# Substitutions in a minibinder against an RNA cyclic phosphodiesterase

The binder covers a surface of strands and loops where arginines lie among aromatic and aliphatic side chains. This surface belongs to an RNA 2',3'-cyclic phosphodiesterase from Streptomycetaceae.

Target sequence: MNDLPEPSTIRVFVALAPPDEAKDELAEALWAATAGYPRLRWNRIEDWHVTLAFLGELPATAVPPLRSALAGLAASHAALHLGLRGGGHFDGRLLWSGIDGDLDGLHRLAADVRDVVGSCGIAFNERPLRPHLTLARARRDDPTSVPEVAAALAGFAGRPWRAERLHLVGSNVGRGPGPIRYRDLEAWRLGAG

The starting design is an acidic, helical minibinder of 63 residues: MSFVEFIEEIEENGYDSLSEEDKKLLERAMKILDDDDDDDDEFDEEMFDELFELIDWYEEIIR

Computed backbone of the complex, before any changes:
């Protein structure tokens, strides 16, 4: 291992991920839309997640204390029973599925994550979470596809699933050409003590 | 409200009332709205998530 260069930044967020079974259920419901709307920029199913806190660009040196604090936080929260529900969009541009289930628990977890982030000296907004799972974005010249898919998805109600792990996720957004890639920097079991 | 409606509202009534973090968010989001390329260096679904949360919060506080 070479000595590290000067610290660089890393783009990170904290999230929950649905298990494969829940992702497959929604993917089956979306099958016609993915075939019928090929111009939408569909997120990869393996990357589907529910963001609790977007931290933006952090110095790499900020990550170790954040990981330690998130580990402790994860141990103090029970796994959540959640569900994927319906479809929505922002401005006809961003397609998402909603989150149902133990929303009180989800909001408590998100608030505690945000408090931990702040206690690590990371500047963050104080707005409450609005839970969702992003599925796709429209190209600028396509104002109709996302609203149409959201309407088609409105009746979707997934089976409950357990959110058992808190993830710290890194991304390569803004780091050159190529597709966005996410990778787990670390994950912790909720309530595993 | 839509992002365009939100920008018009803020420009008329309250840009200076937003936190510095939220002002930065708006600046980044405006750059992303102009970007429609497949090799989108600035595309960030998490930025739209944050923007959506900001708009929802703002609607609640001006009620």
């Amino acid at each position: 291992m070479n000595d590290l260069p000067e610290p660089s930044t890393i783009r990170v967020f904290v999230a929950l991920a649905p298990p494969d079974e829940a992702k497959d259920e929604l993917a089956e419901a979306l099958w016609a839309a993915t075939a019928g709307y090929p111009r939408l920029r569909w997120n990869r199913i393996e990357d589907w997640h529910v963001t609790l806190a977007f931290l933006g660009e952090l110095p790499a040196t900020a990550v170790p204390p954040l990981r330690s604090a998130l580990a402790g936080l994860a141990a103090s929260h029970a796994a959540l029973h959640l569900g994927l529900r319906g479809g929505g969009h922002f401005d006809g541009r961003l397609l998402w599925s909603g989150i149902d289930g133990d929303l009180d628990g989800l909001h408590r977890l998100a608030a505690d994550v945000r408090d931990v982030v702040g206690s690590c000296g990371i500047a963050f907004n104080e707005r409450p979470l609005r839970p969702h799972l992003t599925l796709a974005r429209a190209r600028r010249d396509d104002p109709t596809s996302v609203p149409e898919v959201a309407a088609a998805l409105a009746g979707f109600a997934g089976r409950p699933w357990r959110a058992e792990r808190l993830h710290l996720v890194g991304s390569n957004v803004g780091r050159g050409p190529g597709p966005i890639r996410y990778r787990d920097l670390e994950a912790w079991r909720l309530g595993a003590g | 409200m839509s992002f365009v409606e939100f920008i018009e509202e803020i420009e008329e009534n309250g840009y200076d009332s937003l936190s510095e973090e939220d002002k930065k968010l708006l600046e980044r989001a405006m750059k992303i709205l102009d970007d429609d390329d497949d090799d989108d260096d600035e595309f960030d679904e998490e930025m739209f998530d944050e923007l959506f949360e900001l708009i929802d919060w703002y609607e609640e506080i001006i009620r």

Every structure and effect on binding here is a computed estimate, and none has been measured. Each mutant is made from the running best and compared with it.

## The third helix and its approach

If E46D goes into the binder's third helix, is the complex more or less stable?

Result: Less stable, as predicted. Glu46 rests against the target's Phe13 and Phe54 and hydrogen-bonds to His49 and Thr51. The mutant cannot be placed reliably. Aspartate is one carbon shorter and may fall short of those partners in this setting.

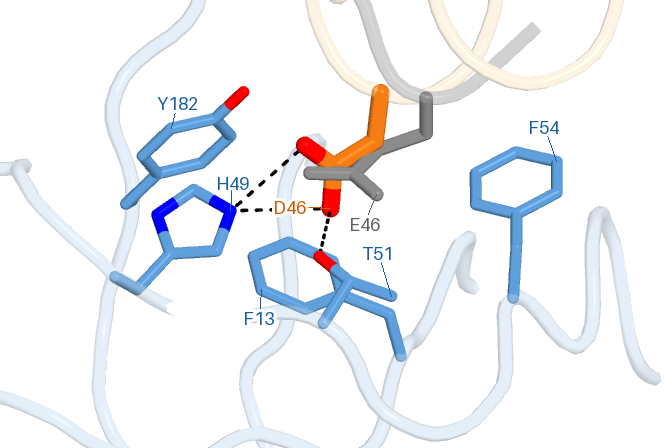
E46D near the target's Phe13, His49, Thr51 and Phe54, with the old side chain gray, the new one orange and target residues blue. These views use one predicted model apiece and draw its polar contacts as dashes; the discussion ignores those that don't recur across predictions.

Is E50V, a turn further along, expected to increase affinity?

Result: No; a decrease is expected. Glu50 lies against the target's Phe54, while the mutant's binding mode is uncertain. Valine is short, branched and less suited to a helix, so it may be a poor replacement despite the aromatic neighbour.

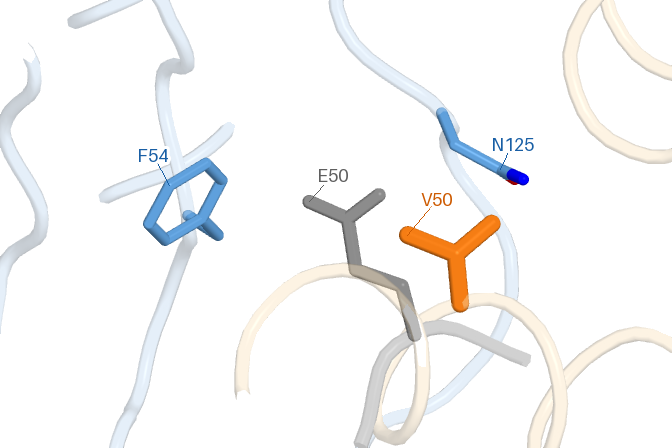
E50V with the target's Phe54 and Asn125.

How does F43K, in the loop before this helix, alter recognition of the target?

Result: Predicted recognition worsens. Phe43 leans on the target's Arg137, and with lysine no dependable arrangement emerges. A positive charge beside arginine is plausibly unwelcome.

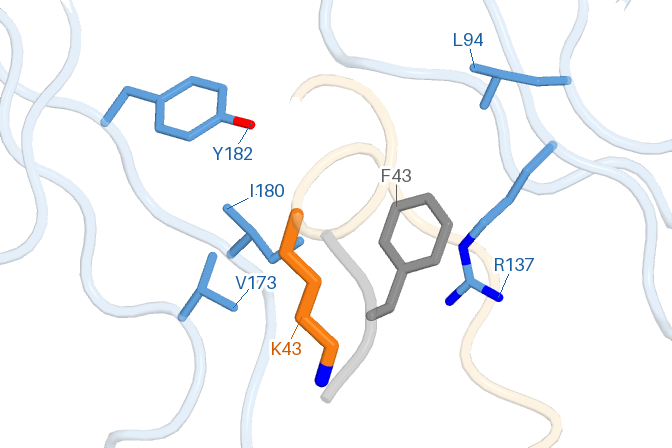
F43K laid onto the earlier design's pose, with the target's Leu94, Arg137 and Ile180.

Does E53W, midway along the third helix, make the complex more or less stable?

Result: About equally stable in the model. Glu53 forms a salt bridge with the target's Arg114 and a hydrogen bond to the Arg130 backbone. Tryptophan instead lies against Leu129, Arg130 and His132, apparently an even trade of polar bonds for packing. It is not carried forward.

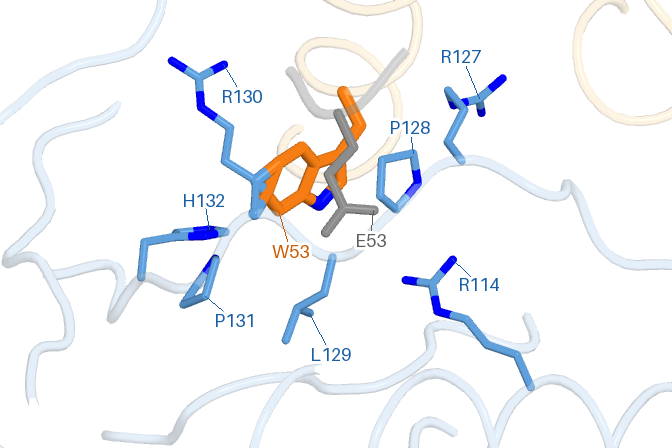
E53W with the target's Arg114, Leu129, Arg130 and His132.

## The second helix and the acidic loop

Should L33W, in the second helix, raise affinity?

Result: No; affinity is predicted to fall. Leu33 only grazes the target's Arg93 and Arg140, and the mutant has no trustworthy placement. Such faint contacts do not explain the decline.

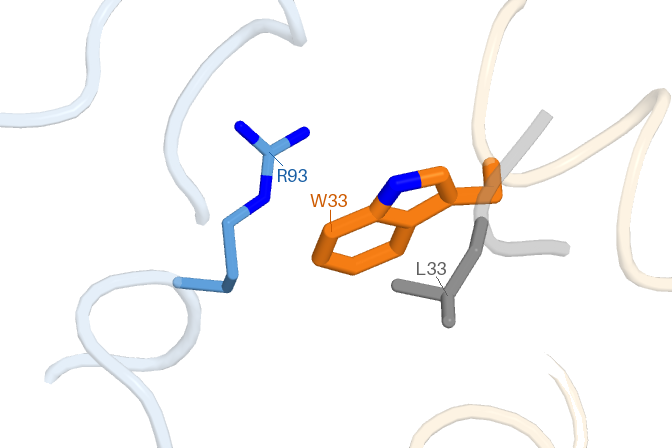
L33W with the target's Arg93.

What does F43N do to recognition?

Result: Computed recognition worsens. Asparagine replaces the ring that sits against the target's Arg137, and the complex becomes uncertain. Since a neutral polar residue fares poorly too, lysine's charge may not be the whole problem.

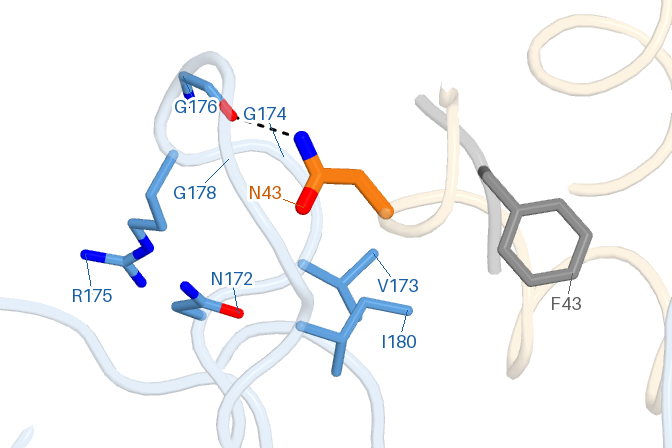
F43N with the target's Asn172 to Gly176, Gly178 and Ile180.

With D34W in the second helix, is the complex more or less stable?

Result: It is modelled as less stable. Asp34 has no lasting contact with the target, yet the mutant lacks a clear binding mode. Lost negative charge or added bulk could matter, but the contacts offer no explanation.

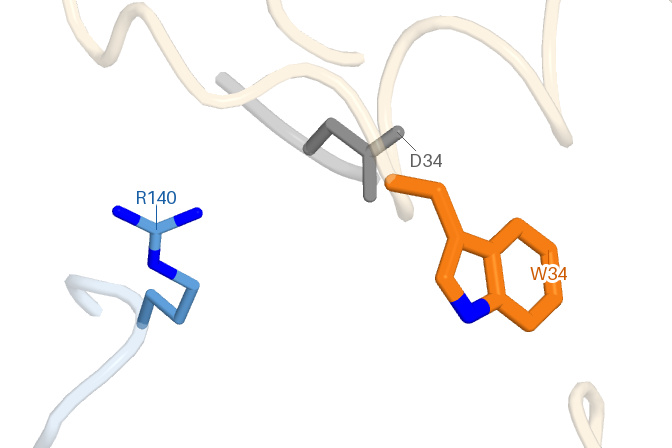
D34W laid onto the earlier design's pose, with the target's Arg140.

Is the loop substitution D40E expected to strengthen binding?

Result: No; weaker binding is expected. Asp40 just brushes the target's Arg137, and the glutamate mutant cannot be positioned with confidence. The charge is unchanged, so length or the loop's backbone preferences may be responsible.

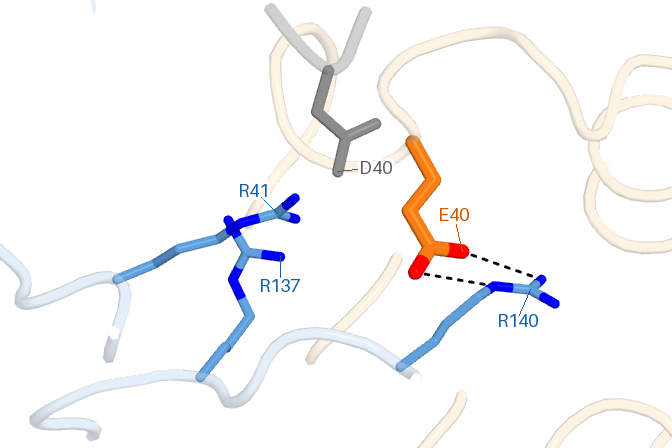
D40E with the target's Arg41, Arg137 and Arg140.

How does D44N, at the end of the loop, affect recognition?

Result: Recognition is predicted to worsen. Asp44 makes a salt bridge with the target's Arg11 and touches Val173; the mutant's placement is unreliable. Asparagine has nearly the same shape but no charge, which suggests that the salt bridge matters.

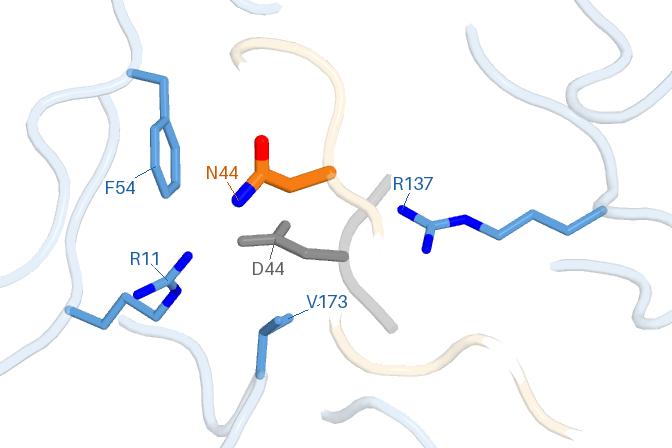
D44N with the target's Arg11, Phe54, Arg137 and Val173.

Does F43L leave the complex more or less stable?

Result: More stable, by prediction, and this mutant becomes the running best. Leucine gives up the ring's packing on the target's Arg137 and finds no steady packing partner. Elsewhere, binder Ser19, Phe52 and Glu53 gain contact with target Asn125, Arg93 and Phe90, respectively, while binder Glu45 loses its hydrogen bond to Tyr182. Taken with lysine and asparagine, this suggests that position 43 prefers a hydrophobic residue, and that a smaller one lets the binder settle differently.

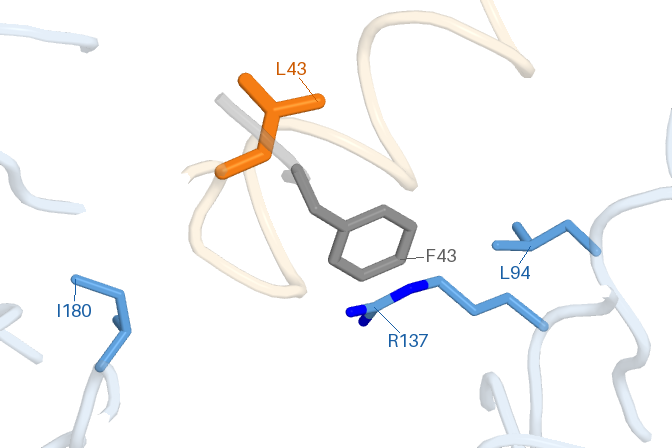
F43L with the target's Leu94, Arg137 and Ile180.

## The first turn of the third helix

Is E45D expected to increase affinity?

Result: Yes, an increase is expected, and E45D joins F43L in the running best. Glu45 sits near the target's Asp47, a like charge. Asp45 instead forms salt bridges with Arg41 and Arg137, touches Asn43 and makes a backbone hydrogen bond with Tyr182. The shorter side chain seems to exchange repulsion for attraction. In the binder's loop, Asp38 and Asp39 also gain salt bridges to target Arg93 and Arg139, respectively.

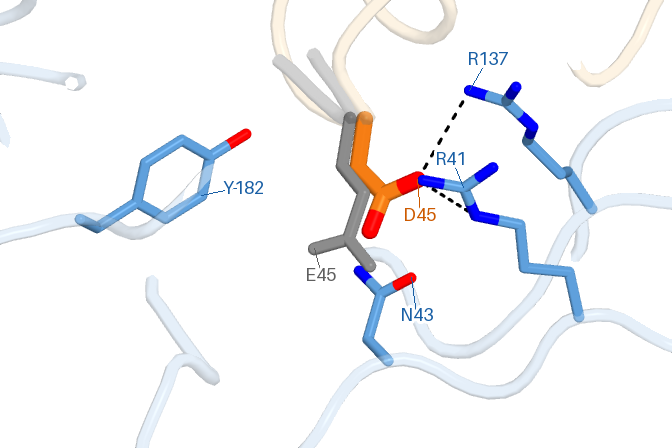
E45D with the target's Arg41, Asn43, Arg137 and Tyr182.

How does E46D alter recognition with Leu43 and Asp45 in place?

Result: Predicted recognition improves, and the substitution is kept. Glu46 reaches the target's Phe13, His49 and Thr51. Asp46 leaves these, stays against Phe54, packs against Ile180, forms a salt bridge with Arg11 and hydrogen-bonds to Ser171 and Tyr182. Binder Asp49 gains a salt bridge to Arg137, although binder Asp38 loses its bonds to Arg93 and Arg137. The same substitution fares worse in the starting design, so its changed neighbours presumably bring these other partners within reach.

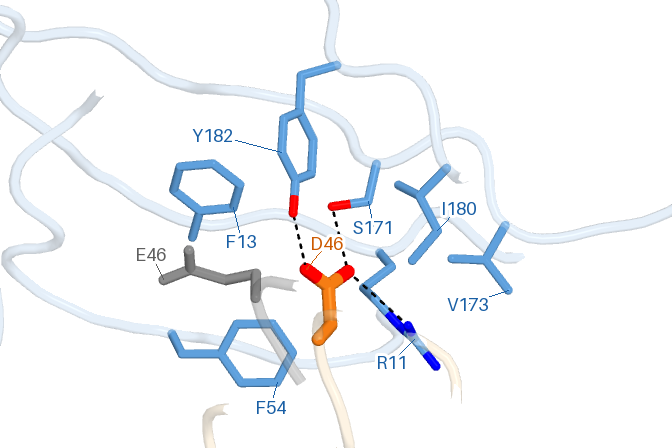
E46D with the target's Arg11, Phe54, Ser171, Ile180 and Tyr182.

## The N-terminus, third helix and loop

If M1N goes into the binder's N-terminus, is the complex more or less stable?

Result: Much less stable in the prediction. Met1 makes a backbone hydrogen bond with the target's Asp91, whereas Asn1 merely skims Arg140. Far along the chain, binder Asp46 loses its packing against Arg11 and Ile180. Binder Asp37 and Asp40 gain backbone bonds to arginines, so the interface seems to shift, though this hardly explains so large a decline.

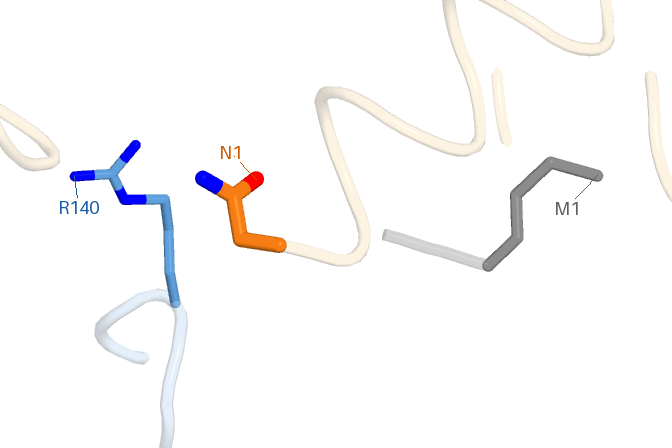
M1N with the target's Arg140, the old binder laid onto the new pose.

Should D56Q, late in the third helix, increase affinity?

Result: No; a decrease is expected. Both residues rest on the target's Phe90, but neutral glutamine loses aspartate's salt bridge to Arg130, a likely cause. Binder Asp49 also loses its salt bridge to Arg137, while binder Asp38 gains one to Arg139.

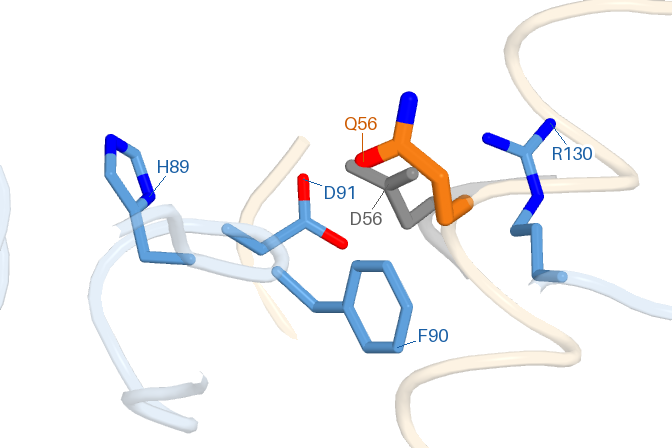
D56Q with the target's Phe90, Asp91 and Arg130.

What does E50V do to recognition in the present running best?

Result: Modelled recognition worsens sharply. Glu50 now pairs with the target's Arg127 as well as lying against Phe54, and the valine mutant again has no reliable placement. Losing charge along with length may explain why the penalty is larger here.

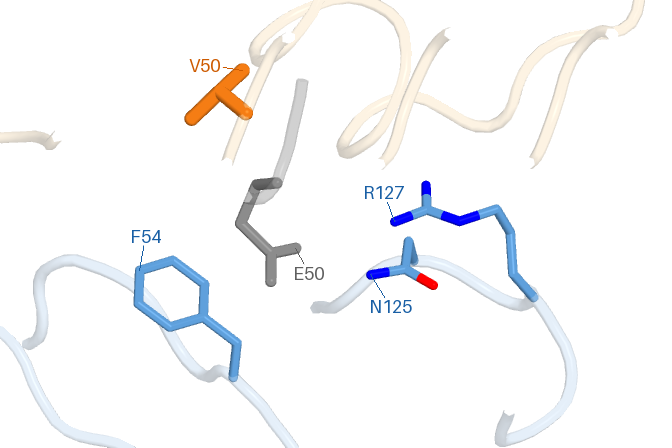
E50V laid onto the earlier design's pose, with the target's Phe54, Asn125 and Arg127.

With D38W in the acidic loop, is the complex more or less stable?

Result: More stable, as computed, and the substitution is kept. Aspartate and tryptophan alike only graze the target's Arg140, so direct contact does not explain the gain. The loop may rearrange: binder Asp39 gains packing and a salt bridge with Arg140, and binder Asp40 a backbone hydrogen bond with Arg137. Meanwhile, binder Asp46 loses its hydrogen bond to Tyr182, and Asp49 its salt bridge to Arg137.

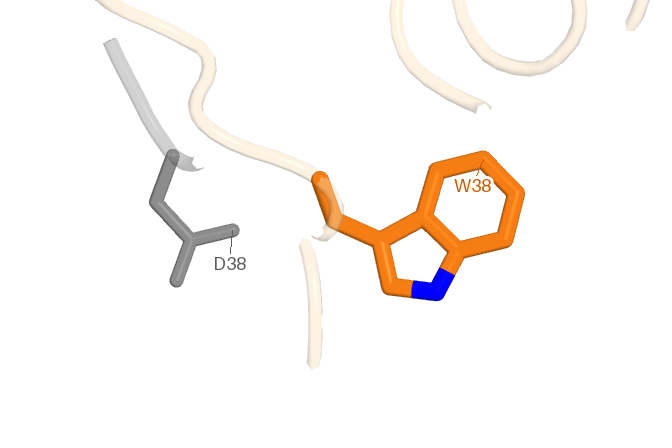
D38W, with the old binder laid onto the new pose and no target residue close enough to draw.

## The whole interface

The best design combines D38W, F43L, E45D and E46D. It is predicted to bind far better than the start, with a confidently modelled interface.

Final sequence: MSFVEFIEEIEENGYDSLSEEDKKLLERAMKILDDDDWDDDELDDDMFDELFELIDWYEEIIR

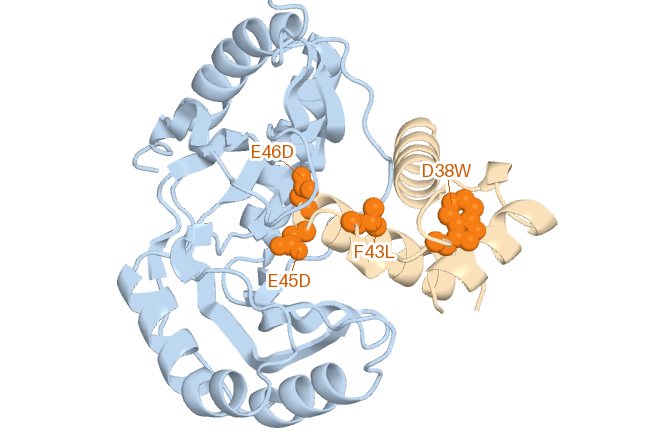
The final complex, with the target pale blue, the binder pale orange and side chains that differ from the start as orange spheres.

## What this target wants from a binder

The predictions favor carboxylates placed to meet the target's arginines. Binder Asp44 and Asp46 pair with Arg11, Asp45 with Arg41 and Arg137, Glu50 with Arg127, and Asp56 with Arg130. Length matters too: aspartate is preferred at 40 and 45, and at 46 once Leu43 and Asp45 are present.

Binder Phe48 and Phe52 supply packing around target Arg93, and Asp49 hydrogen-bonds to His132 and Thr134, though these positions are untested. Leucine is favored at 43 and tryptophan at 38, probably through indirect effects, and position 53 appears to tolerate tryptophan.

The predictions argue against neutral replacements at 44, 50 and 56, lysine or asparagine at 43, tryptophan at 33 or 34, and asparagine in place of Met1.